Side-chain replacements in a minibinder against fructose PTS transporter subunit IIA

The target was the fructose PTS transporter subunit IIA from Bacillota, with this sequence: MIRKELVFVDEEVDSQSEAIEKLVHQAVQLQVIEDEESFLKAIYRREEEFSTAVGFGVAIPHGMSDTVREAFVGFMKPKHTILWGNEQKEVDLLFMIGVPESRKNVIHLKLISQISKNLMKQEFREKLLACKNNDEAFQYLEKINEDIAKELN

The starting design was a minibinder of 91 residues: SREFDRALDEVIEKLEAGTLRYVTAEFAGKTIRAPVEDFKTPEAWDRLLHDPGAPKTPPSAIRAIARRYGLTEDDGADIYLLLQIVMILVQ

Let's get to know the site. On one side, the target offered loops bearing F50, T52, V54, F56 and I60, with R46 and H62 nearby. On the other lay a helical stretch from V106 to M120, which mixed nonpolar residues with the lysines K110 and K117. The binder laid its first helix along that stretch, and its fifth helix reached across to the loops. All the structures and effects on binding here were computed predictions, and none was measured.

The first variant made two replacements in the binder's first helix, D5->A and L8->W. Both old residues lay against the target's K117, and L8 also met its S113. The predicted effect on binding was strongly unfavorable. The binder could no longer be placed reliably on the target. Tryptophan may have been too bulky for the leucine's space, though its effect could not be separated from the alanine's.

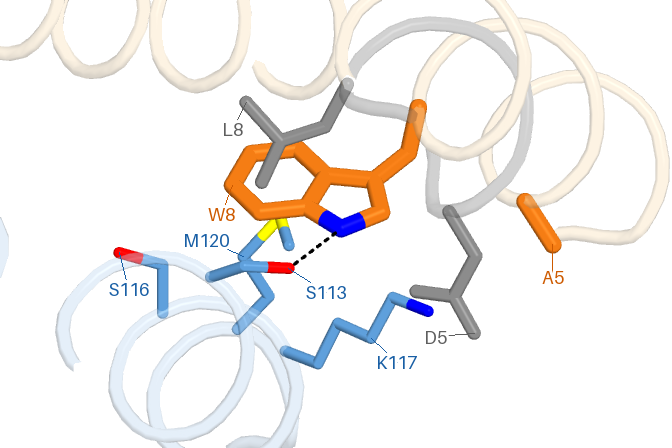
Binder replacements L8->W and D5->A, with old side chains in gray, new ones in orange, and target residues S113, S116, K117 and M120 in blue. The close-ups each come from a single predicted structure, whose polar contacts are dashed; the discussion ignores those that don't recur across predictions.

Next came M87->R in the fifth helix, where methionine had rested on the target's F50. It seemed to leave the predicted affinity much higher, and this variant became the running best. Arginine rested on the same ring, so the contacts alone did not explain the gain. One possibility is an attraction between its positive charge and the aromatic face.

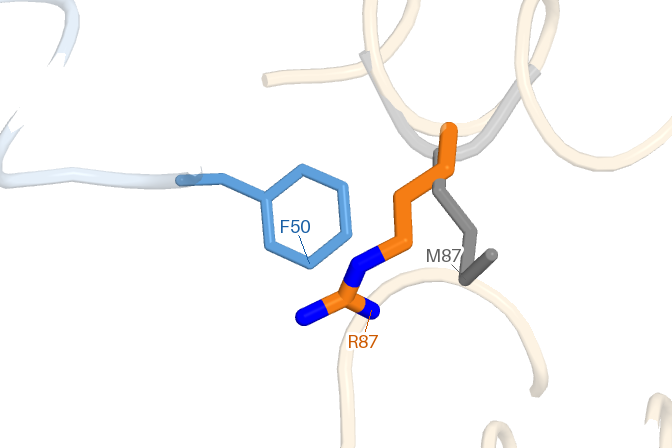
Binder replacement M87->R beside the target's F50.

E16->K reversed a charge in the first helix, where glutamate had formed a salt bridge with the target's K110. Carrying it, the design was expected to be a weaker binder than the running best. The lysine touched the target's V106 but sat close to K110, and repulsion between the like charges was the likely cost. The binder's R87 gained hydrogen bonds to the target backbone at S51 and A53, which evidently did not compensate.

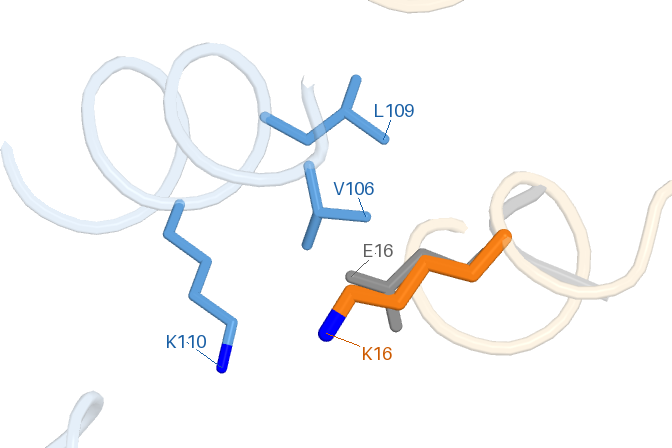
Binder replacement E16->K with the target's V106, L109 and K110.

Back in the fifth helix, I88->E replaced an isoleucine that nestled against the target's T52 and V54. With this change, modelled binding was far poorer. Glutamate made a salt bridge with the target's R46 and a hydrogen bond to its H62, while the first helix lost contacts with the target's S113 and K117. Those polar bonds probably could not repay the cost of taking a charge out of water into a largely nonpolar pocket.

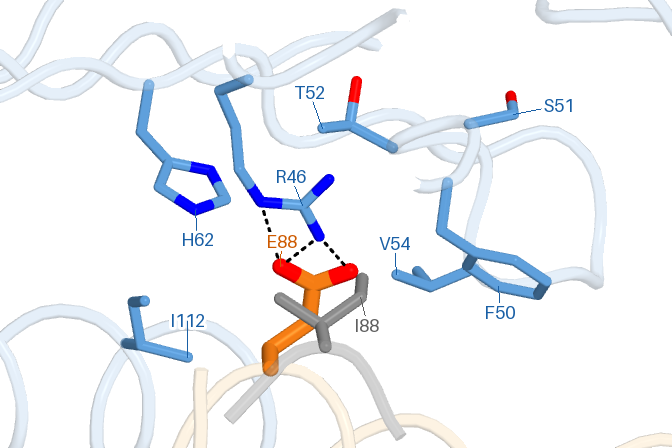
Binder replacement I88->E among the target's R46, T52, V54 and H62.

I85->Y and Q91->F came together. In the fifth helix, I85 had touched the target's V54 and S116, while Q91, at the binder's tip, had touched its F50. This variant was predicted to bind far worse than the running best. Tyrosine kept the same neighbors, phenylalanine found no lasting partner, and the binder's I12 and Y80 lost contact with the target's S113 and F56, respectively. The larger ring at position 85 may have wedged the surfaces apart, but either replacement could have been responsible.

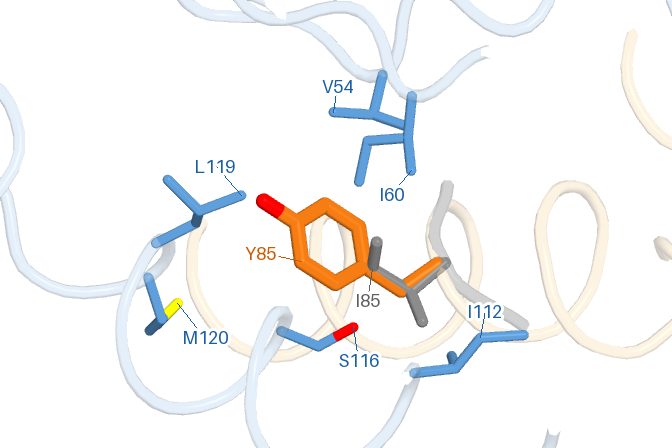
Binder replacement I85->Y with the target's V54, I60, I112 and S116.

D5->E lengthened an acidic side chain that leaned on the target's K117. By the calculation, the binder took to the target about as readily as before, and D5 stayed. Glutamate kept both the charge and the contact, which presumably left little to change.

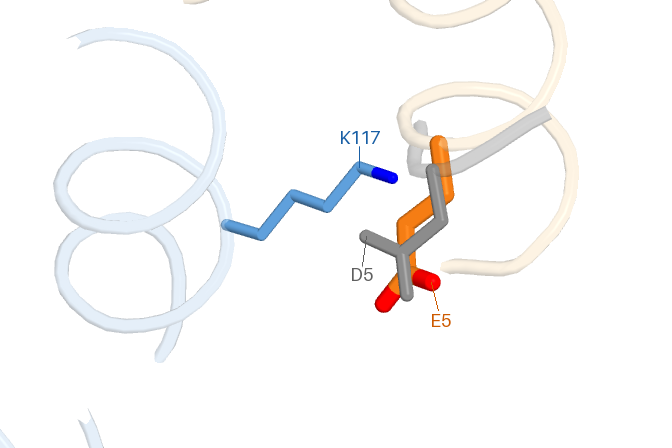
Binder replacement D5->E beside the target's K117.

Next door, F4->W enlarged a ring that lay across the target's S116, K117 and M120. The computed effect was favorable, and W4 joined R87 in the running best. Tryptophan met the same residues, and the binder's R87 again bonded to the target backbone at S51 and A53. Since those bonds had also appeared in a losing variant, the contacts gave no clear reason for the gain.

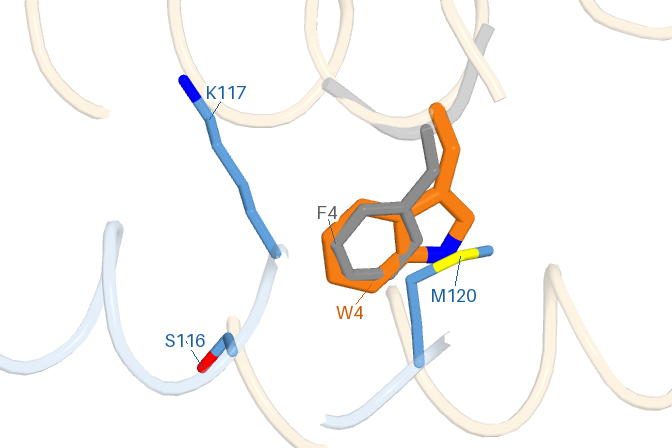
Binder replacement F4->W with the target's S116, K117 and M120.

E16->K then returned alongside T41->I. The glutamate had paired with the target's K110, and the threonine, in a binder loop, had only grazed its F50. Together they appeared to leave the modelled affinity much lower. Lysine again faced a like charge, isoleucine made no persistent contact, and contacts elsewhere with the target's V54, F56 and K117 fell away. Repulsion probably contributed, although the larger loss could not be assigned to it alone.

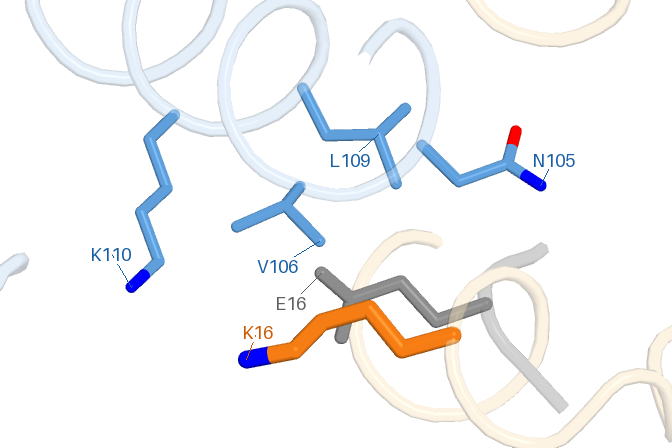
Binder replacement E16->K with the target's N105, V106, L109 and K110.

Another variant combined P58->Q in the fourth helix with I88->L. Proline had just brushed the target's K89. Isoleucine had sat against the target's T52 and V54, with its backbone hydrogen-bonded to R46. Carrying both, the design was predicted to be a stronger binder, and it became the running best. Glutamine lay against the target's F56 and hydrogen-bonded to its backbone. Leucine kept the old contacts and also reached the target's I60, H62 and I112. Either a better anchored loop or a better filled pocket could explain the gain, which came even though the binder's E16 lost its salt bridge.

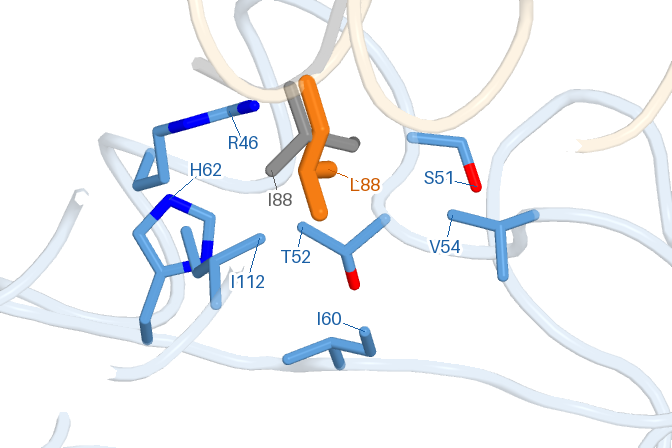
Binder replacement I88->L among the target's R46, T52, V54, I60, H62 and I112.

K40->R exchanged one positive side chain for another in the second helix, where lysine had skimmed the target's F50. Binding was expected to be comparable, and K40 was retained. Arginine settled on no target residue, suggesting that this position lay too far out to matter much.

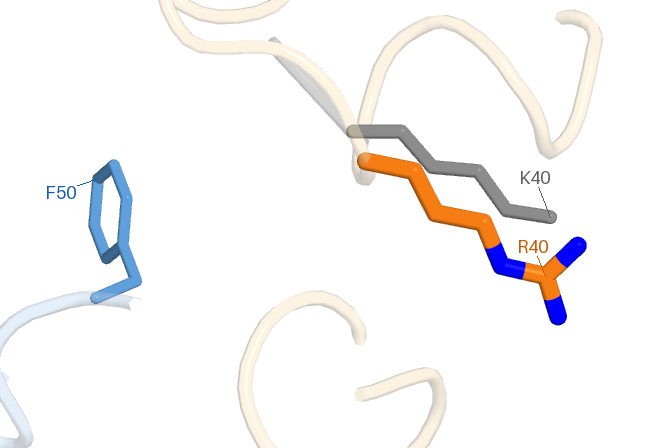
Binder replacement K40->R with the target's F50.

D5->N and Q91->N altered opposite ends of the binder chain. Aspartate had touched the target's K117, and glutamine its R46 and F50. The variant was computed to bind much like the running best, which stayed in place. The asparagines still reached the target's K117 and F50, though not R46, and the binder's E16 regained its salt bridge. Apparently neither the charge at position 5 nor the longer reach at 91 was essential.

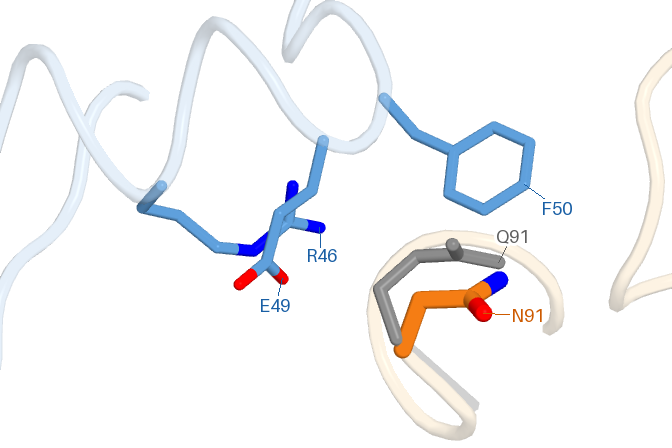
Binder replacement Q91->N with the target's R46, E49 and F50.

D5->N was also tried alone, at that same contact with the target's K117. The binder was predicted to engage the target about as before, and the replacement was not kept. Asparagine held the contact and the binder's E16 bridge returned, while its L88 slipped off the target's I112. Position 5 thus seemed tolerant of similar polar side chains, charged or neutral.

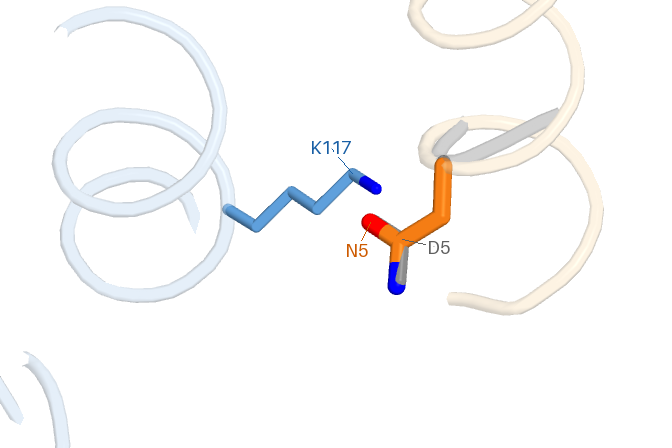
Binder replacement D5->N beside the target's K117.

L81->Y and L88->D changed two leucines in the fifth helix. The first had covered the target's V54, F56 and M120, and the second had filled the pocket lined by its T52, V54, I60, H62 and I112. The modelled effect was highly unfavorable. Tyrosine kept its neighbors, while aspartate traded the pocket's nonpolar contacts for a salt bridge to the target's R46 and a hydrogen bond to H62. The resemblance to I88->E pointed to buried charge, though tyrosine may have added to the loss.

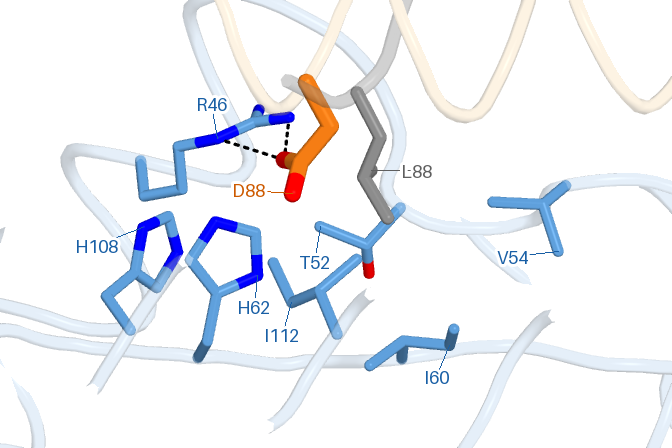
Binder replacement L88->D among the target's R46, T52, V54, I60, H62 and I112.

W4->L was paired with Q91->N. Tryptophan had spanned the target's S116, K117 and M120, and glutamine had met its R46 and F50. The pair seemed to leave predicted affinity about where it was, and neither was carried forward. Leucine reached only the target's M120 and asparagine only its F50, while the binder's R87 regained its bonds to the target backbone. A large ring at position 4 was apparently dispensable, at least in this combination.

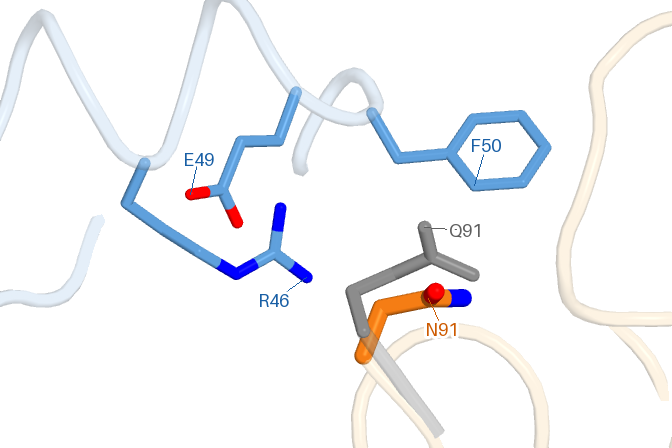
Binder replacement Q91->N near the target's R46, E49 and F50.

I12->S and R87->W involved both main helices. Isoleucine had lain against the target's L109 and S113, and arginine against its F50. With these, the design was expected to be a much weaker binder than the running best. Serine hydrogen-bonded to the target's S113 but gave up L109, and tryptophan stayed on F50. Losing nonpolar contact at position 12, losing the charge at 87, or both could account for it.

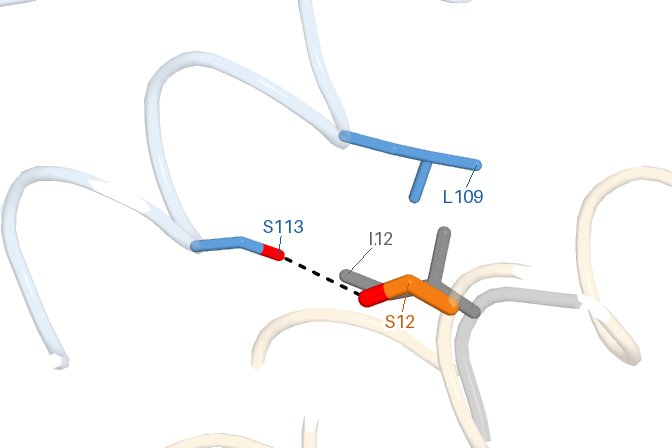
Binder replacement I12->S with the target's L109 and S113.

L88->S put a small polar side chain where leucine had met the target's T52, V54, I60, H62 and I112. Binding was predicted to be poorer, and leucine stayed. Serine kept the backbone hydrogen bond to the target's R46 and added one from its side chain, but left the pocket unfilled. The loss was milder than in the variants with an acid here, plausibly because no charge had to be buried.

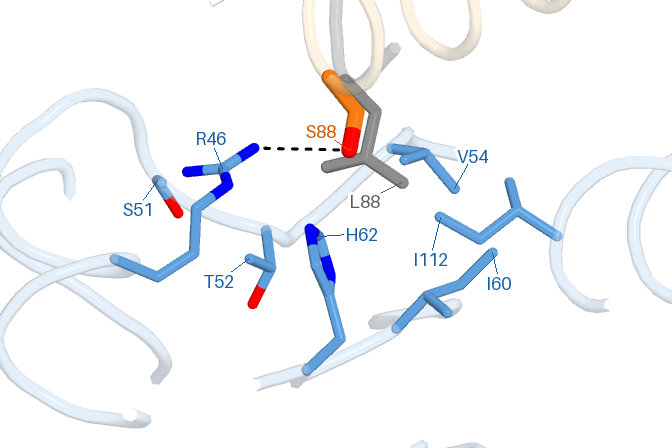
Binder replacement L88->S among the target's R46, T52, V54, I60, H62 and I112.

The best design overall carried F4->W, P58->Q, M87->R and I88->L. Its interface was modelled with confidence, and it was predicted to bind far better than the start. Here is its sequence: SREWDRALDEVIEKLEAGTLRYVTAEFAGKTIRAPVEDFKTPEAWDRLLHDPGAPKTQPSAIRAIARRYGLTEDDGADIYLLLQIVRLLVQ

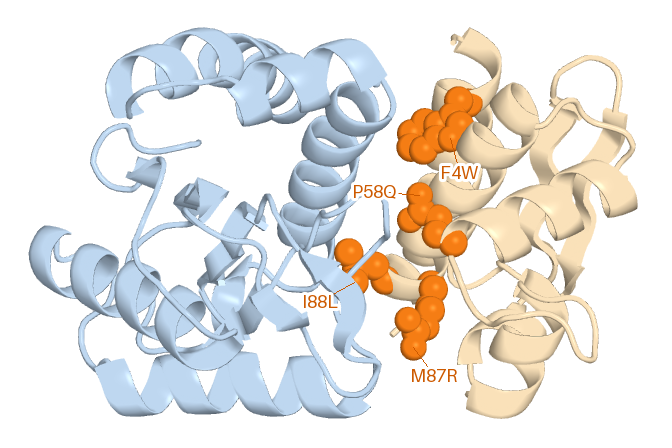
The whole final complex, with the target in pale blue, the binder in pale orange, and the side chains that differ from the start as orange spheres.

So what did this target want? The predictions favored a nonpolar core on the binder's fifth helix, with L81 and I85 over the target's V54 and leucine at 88 in the neighboring pocket. Around it, they favored arginine at 87 against the target's F50, the clearest single gain, and glutamine at 58 against its F56, although Q58 and L88 were only introduced together. On the first helix, the best design kept L8 and I12 against the target's helical face. Tryptophan improved on phenylalanine at position 4, though leucine served comparably in one pairing, and positions 5, 40 and 91 accepted similar polar residues.

The predictions argued against an acid or a small polar residue at binder position 88, even when it made new hydrogen bonds, and against lysine at 16 beside the target's K110. Less certainly, because each came with another replacement, they disfavored serine at 12 and large aromatic rings at 8, 81, 85, 87 and 91.